Scientist: The target is the nonstructural protein of Dulem virus 197, or possibly one domain of it: MTIFAIYDLKAKKFVSYYVVDNTADFIRSIVSLVNSGKEENNLVKYSDEFELYKIGVIDSIDGSISALHELVGLLSDFRGAVAHV

The starting binder is a nanobody: QVQLQESGGGLVQAGGSLRLSCAASGRSLSYYSAGWFRQAPGKEREFVATVGRLSNNPVYADFVKGRFTLSRDNAKNMVYLQMNSLKPEDTAVYYCGATLFRGAVSDPDDILYWGQGTQVTVSS

Backbone model:
Amino acid sequence: MTIFAIYDLKAKKFVSYYVVDNTADFIRSIVSLVNSGKEENNLVKYSDEFELYKIGVIDSIDGSISALHELVGLLSDFRGAVAHV
Amino acid sequence: QVQLQESGGGLVQAGGSLRLSCAASGRSLSYYSAGWFRQAPGKEREFVATVGRLSNNPVYADFVKGRFTLSRDNAKNMVYLQMNSLKPEDTAVYYCGATLFRGAVSDPDDILYWGQGTQVTVSS
Repeated sequence: MTIFAIYDLKAKKFVSYYVVDNTADFIRSIVSLVNSGKEENNLVKYSDEFELYKIGVIDSIDGSISALHELVGLLSDFRGAVAHV
Repeated sequence: QVQLQESGGGLVQAGGSLRLSCAASGRSLSYYSAGWFRQAPGKEREFVATVGRLSNNPVYADFVKGRFTLSRDNAKNMVYLQMNSLKPEDTAVYYCGATLFRGAVSDPDDILYWGQGTQVTVSS
């Protein structure tokens, strides 16, 4: 399992955490959110003020957690990621 | 959805060279970090080389550094892998991969879109 987190650049702290089995499905859900037009959600309205990080991996056999600090990108990086064809 | 198609695989003698090509369609590769992974029979898919979507500096696995060169041509919507000094242990199916991560990735689980693969066989 993989741990993702949202970093608030203005507050200078992590504000949300996600534990996921499938990275591709998770990234697709973030792309959908950012492109949803749901401006009542601060992650959508202020998408250029939030970063997505990969911060850990959980071993499914022994439950151990390995820490990471990998920047995936700004949430605004995902605007227009959906393509036709 | 970006669609990826590899070509350029084949049979080559040890010490020889091949150039793999990955043609992207559906969306510009400029939106993606992209590169190459490989899978030998009975093994997990492993990192070979990737480049971040805004970078000209690929990252290579230790075993291929110096022998392989990844290049990207966004105008042609192509990613290439020039493979020189091939060894029998380089025999595998080679996959083109793309992701929305900003930087180069080495974990196959971070790849969002895969090609179908192209077989490379290196004979001694």

Where do they meet?

Colleague: The target offers helical residues such as T23, A24, I27, D77 and F78, strand residues including K54, E70 and V72, and a loop running from R79 to its end. The nanobody reaches this site mainly through CDR3, with help from CDR1 and CDR2. Numbering is sequential along each chain, without an antibody scheme. All the structures and binding effects here come from prediction, with no laboratory measurement behind them.

Scientist: Each candidate is compared with the parent sequence, meaning the best design so far. Characterise the binding outcome of R53N.

Colleague: Predicted binding is greatly impaired. R53, in the binder's CDR2, lies against target D77 and forms a salt bridge with it. With asparagine, the complex cannot be placed reliably. The shorter, neutral side chain probably lacks both the reach and the charge to pair with that aspartate.

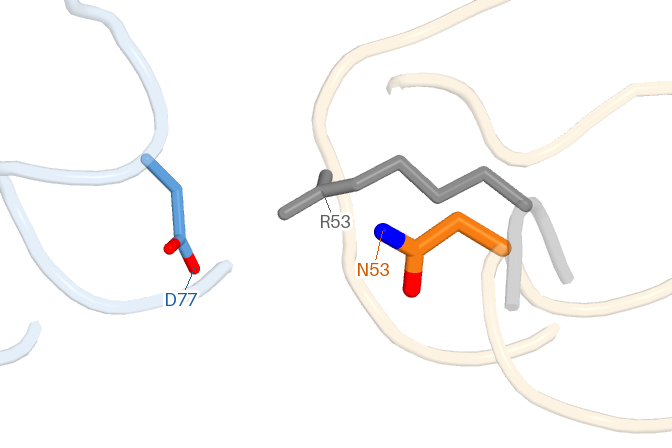
R53N beside target D77, with the old side chain gray, the new one orange and target residues blue. Only one of the repeated predictions is pictured each time, with dashes for its possible hydrogen bonds; a bond that most other predictions lack is treated as absent in the text.

Scientist: Is F101Y expected to enhance or reduce affinity?

Colleague: It is expected to reduce it sharply. The binder's F101, in CDR3, nestles against target T23, I27 and V72, whereas the tyrosine candidate has no dependable binding pose. The only addition is a hydroxyl, which suggests that this largely nonpolar patch has no room or hydrogen-bond partner for one.

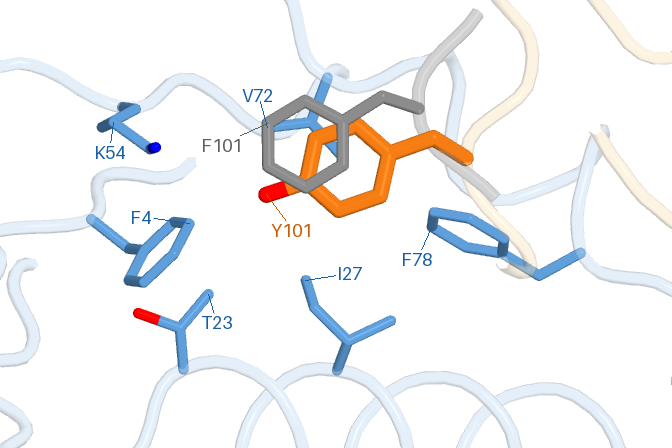
F101Y with target F4, T23, I27, K54, V72 and F78.

Scientist: Is the R102G candidate better, worse or the same as the parent sequence?

Colleague: Far worse, by prediction. R102 in CDR3 makes a backbone-to-backbone hydrogen bond with target V72 and a salt bridge with D77. With glycine, the docking becomes uncertain. The salt bridge is no longer possible, and the extra flexibility might also loosen the backbone pairing.

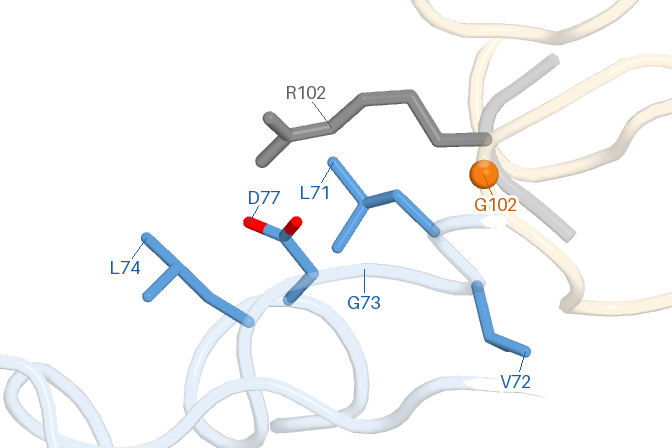
R102G alongside target L71, V72, G73, L74 and D77.

Scientist: Does the D110N candidate gain or lose affinity?

Colleague: It loses a great deal of predicted affinity. The binder's D110, also in CDR3, rests on target K54 and forms a salt bridge with it, while sitting near the like-charged E70. Asparagine keeps roughly the same shape without the charge, and no trustworthy pose emerges. The attraction to K54 seems to outweigh any repulsion from E70.

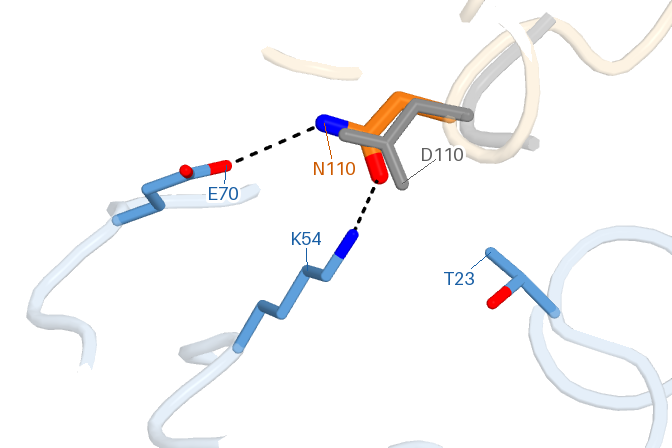
D110N near target T23, K54 and E70.

Scientist: Does R27N bind less well than the parent sequence?

Colleague: No, it is predicted to bind about as well. R27 in CDR1 hydrogen-bonds to the backbone of target G80 and touches A81. Asparagine bonds to the A81 backbone instead, and binder Y31 comes into contact with G80. One polar contact appears to substitute for another. With no clear gain, the parent sequence keeps R27.

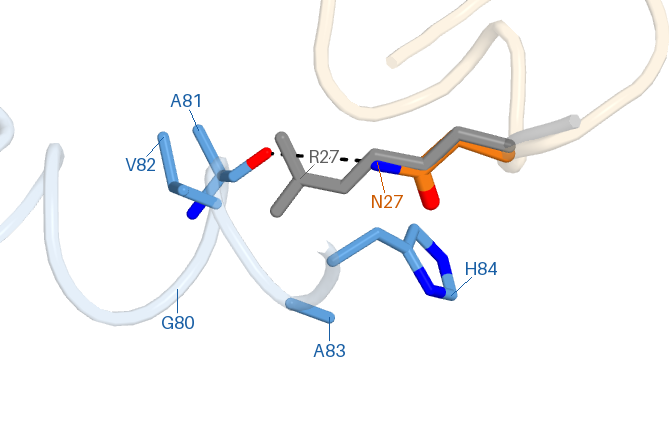
R27N by the target loop from G80 to H84.

Scientist: How would you characterise the outcome of L100Q?

Colleague: Binding is predicted to be impaired. L100 in CDR3 sits against target F78 and A81, and with glutamine the binder's position is in doubt. A polar amide is probably a poor substitute for leucine against these nonpolar side chains.

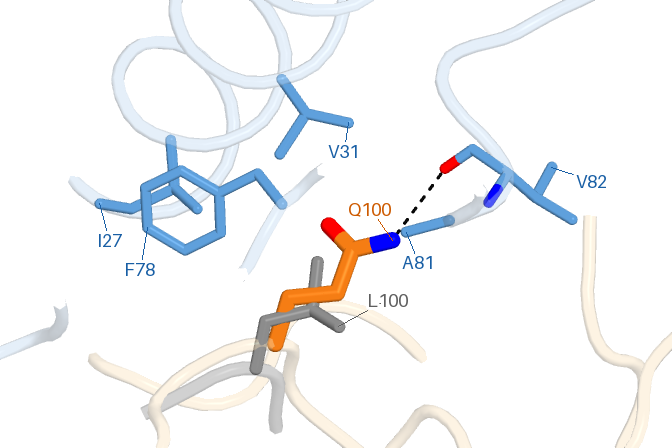
L100Q among target I27, V31, F78, A81 and V82.

Scientist: Should we expect Y31W to be affinity-enhancing or affinity-reducing?

Colleague: Enhancing, in the prediction. In the parent sequence, Y31 of CDR1 has no consistent contact with the target. Tryptophan lies across target G80, A81 and H84 and hydrogen-bonds to H84, although binder R27 stops touching A81. The broader ring likely covers loop surface that tyrosine misses. Y31W joins the parent sequence.

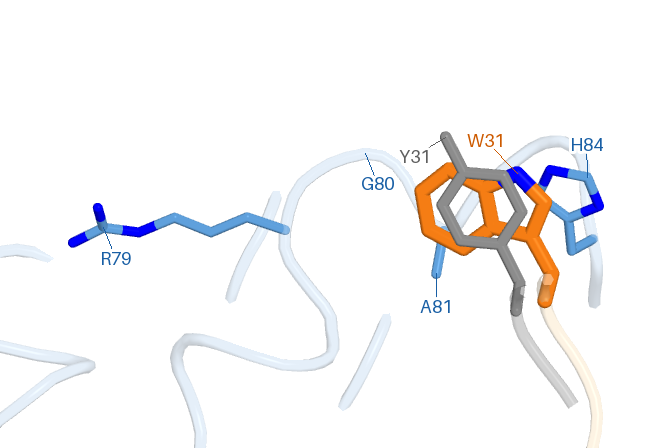
Y31W with target R79, G80, A81 and H84.

Scientist: Against that new parent sequence, is R102S better, worse or the same?

Colleague: It is computed to be far worse. Arginine provides the backbone bond to target V72 and the salt bridge to D77, while serine, like glycine, yields no convincing complex. Serine is less flexible than glycine and can still make backbone hydrogen bonds, so the likelier shared cause is the missing long, positive side chain.

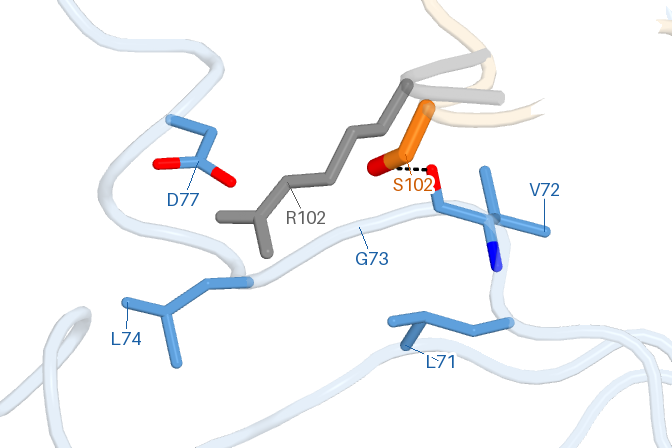
R102S next to target L71 through L74 and D77.

Scientist: Tell me whether W31H gains or loses affinity.

Colleague: It is predicted to lose affinity. Histidine keeps none of the tryptophan's regular contacts with target G80, A81 and H84. Binder Q1 picks up a contact with target V85, apparently too little to compensate. Histidine is aromatic and can donate a hydrogen bond, so this points to the size of the ring as important.

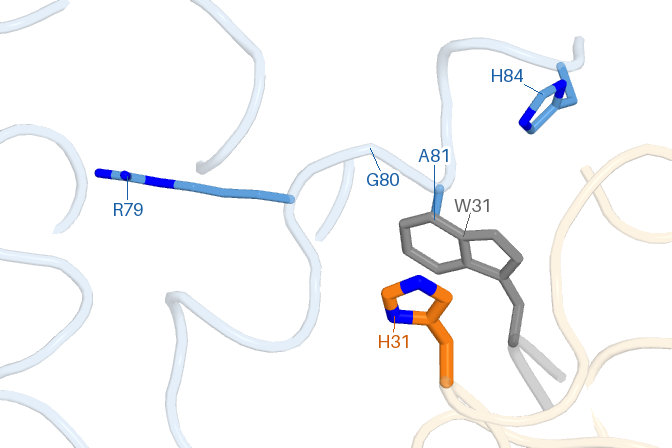
W31H facing target R79, G80, A81 and H84.

Scientist: Does the S28H candidate bind less well than the parent sequence?

Colleague: No, its modelled binding is about the same. Position 28 in CDR1 only grazes target H84, whether it holds serine or histidine. It seems too peripheral for this swap to matter, and S28 stays.

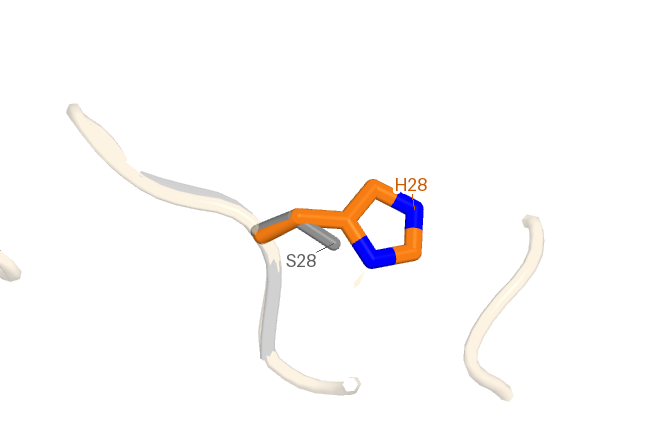
S28H, with no target residue near enough to be drawn.

Scientist: Characterise the effect of L112M on binding.

Colleague: Predicted binding improves. L112 in CDR3 leans on target A24 and I27, and methionine meets the same residues, so the contacts alone don't explain the gain. Its flexible, unbranched chain may fit the helix surface more closely. The parent sequence now carries Y31W+L112M.

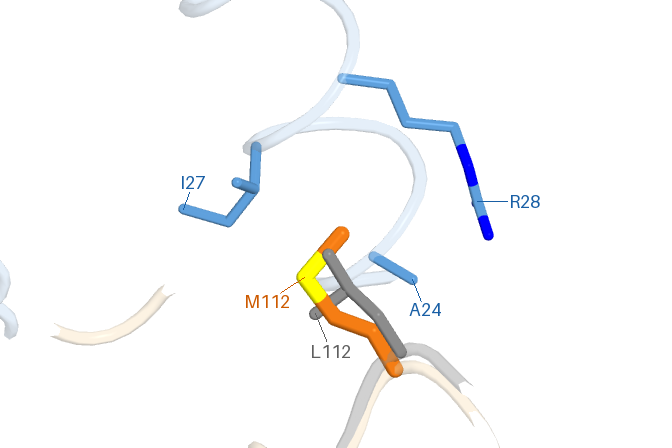
L112M against target A24, I27 and R28.

Scientist: Is Y32R expected to enhance affinity or reduce it?

Colleague: It is expected to reduce it. In the current parent sequence, Y32 of CDR1 rests on target H84 and hydrogen-bonds to its backbone. Arginine merely brushes V85. Other contacts go too: binder R27 with target A83, W31 with A81, and Y113 with V85. The tyrosine may help hold the target's tail where its neighbours can reach it.

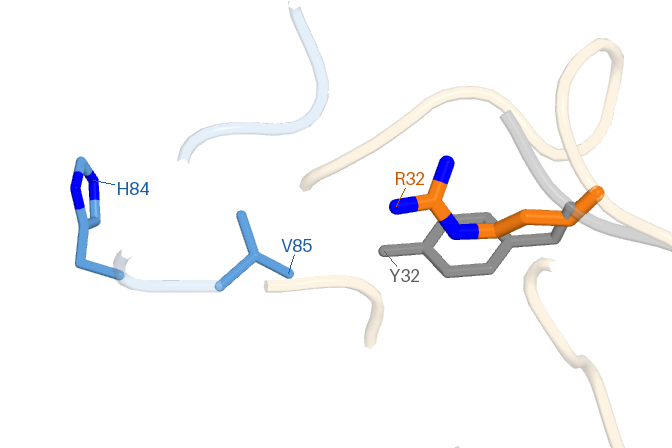
Y32R near target H84 and V85.

Scientist: And Y32L: better, worse or the same?

Colleague: Worse, according to the prediction. Leucine gives up the tyrosine's contacts with target H84 and finds no lasting replacement. Binder R27 regains A81 but lets go of A83 and H84. Since neither a charged nor an aliphatic side chain stands in for tyrosine, its combination of ring and hydroxyl probably suits this spot.

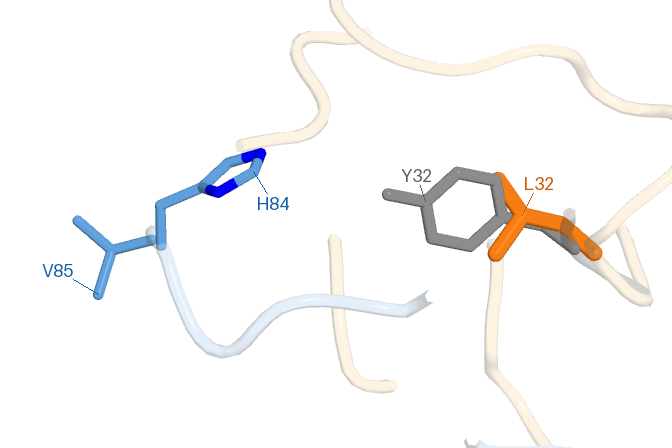
Y32L beside target H84 and V85.

Scientist: Does W31E gain or lose affinity?

Colleague: It loses predicted affinity. Where tryptophan covers target G80, A81 and H84, glutamate scarcely reaches G80. Binder Y32 also loses H84, and R27 loses its hydrogen bond to the A83 backbone. Binder L100 gains a contact with target F78, and M112 a hydrogen bond to R28 involving the backbone, but these seem insufficient. As with tyrosine and histidine, the likely shortfall is the absence of a broad ring against the loop.

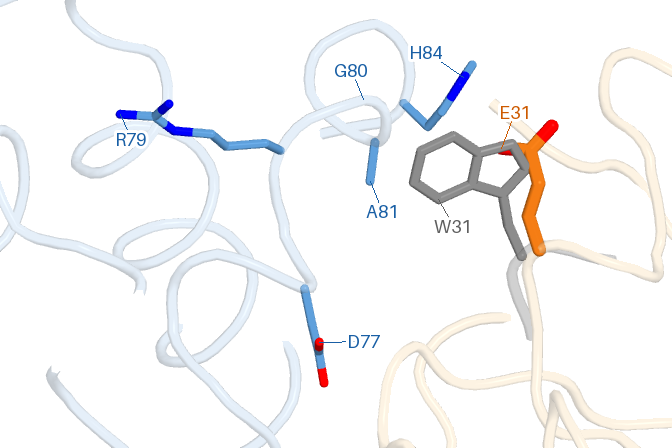
W31E with target D77, R79, G80, A81 and H84.

Scientist: With Y31W+L112M in place, does R53N bind less well than the parent sequence?

Colleague: Yes, it is predicted to bind far less well. R53 still forms its salt bridge with target D77, and asparagine again leaves the binding pose unresolved. The gains elsewhere apparently cannot make up for that charge pair.

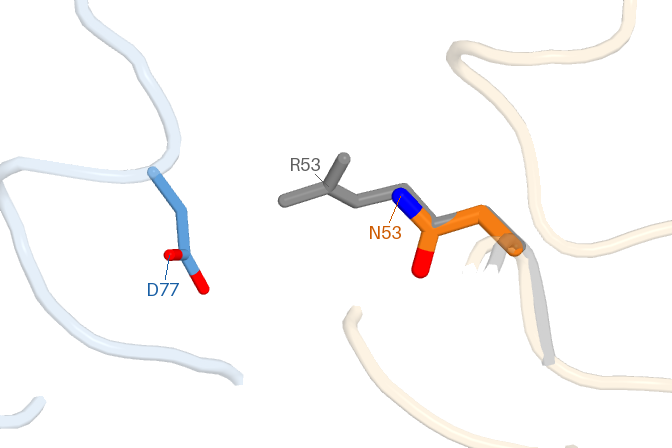
R53N laid onto the earlier design's pose, beside target D77.

Scientist: Characterise the binding outcome of D107F.

Colleague: Binding is predicted to improve. D107 in CDR3 forms a salt bridge with target K54. Phenylalanine gives that up and settles against L68 and E70. Binder F101 now also touches E70, and D109 hydrogen-bonds to target T23. Plausibly, the ring buries nonpolar surface and removes a negative charge near E70, while D110 still pairs with K54. D107F is carried forward.

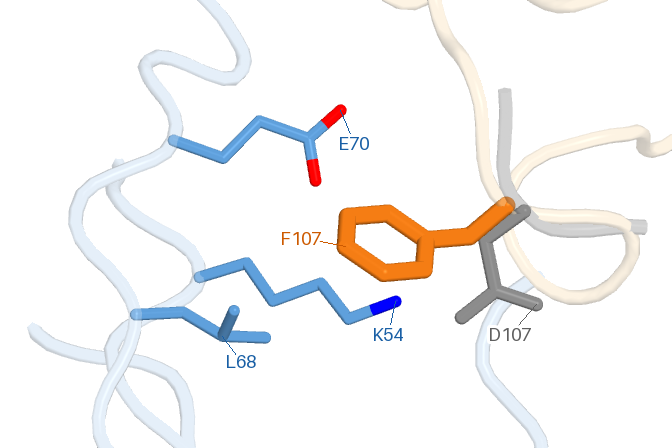
D107F with target K54, L68 and E70.

Scientist: Which design is best overall?

Colleague: The one with Y31W+L112M+D107F. It is predicted to bind far better than the starting nanobody, and its modelled interface is confident. Its sequence is: QVQLQESGGGLVQAGGSLRLSCAASGRSLSWYSAGWFRQAPGKEREFVATVGRLSNNPVYADFVKGRFTLSRDNAKNMVYLQMNSLKPEDTAVYYCGATLFRGAVSFPDDIMYWGQGTQVTVSS

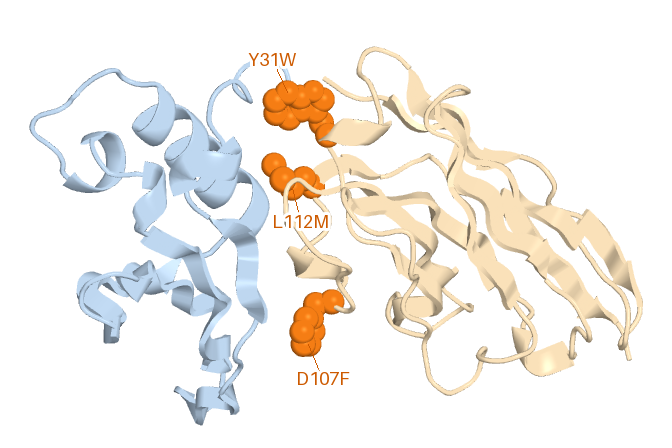
The final complex, with the target pale blue, the binder pale orange and side chains that differ from the start shown as orange spheres.

Scientist: What does this target want from a binder?

Colleague: The predictions favor long, positive side chains at binder positions 53 and 102 to pair with target D77, and an acid at 110 for K54. Between the target's helix and strands, they favor nonpolar residues: L100 against I27 and H84, F101 against T23, I27, E70 and V72, and M112 against A24 and I27. At 107, phenylalanine on L68 and E70 is preferred to another salt bridge with K54. The target's tail is best met by aromatics that can also hydrogen-bond, with W31 and Y32 both engaging H84.

Binder positions 27 and 28 tolerate the mutations tried. The predictions argue against neutralising 53, 102 or 110, adding polar groups at 100 or 101, shrinking the side chain at 31, or replacing Y32 with arginine or leucine.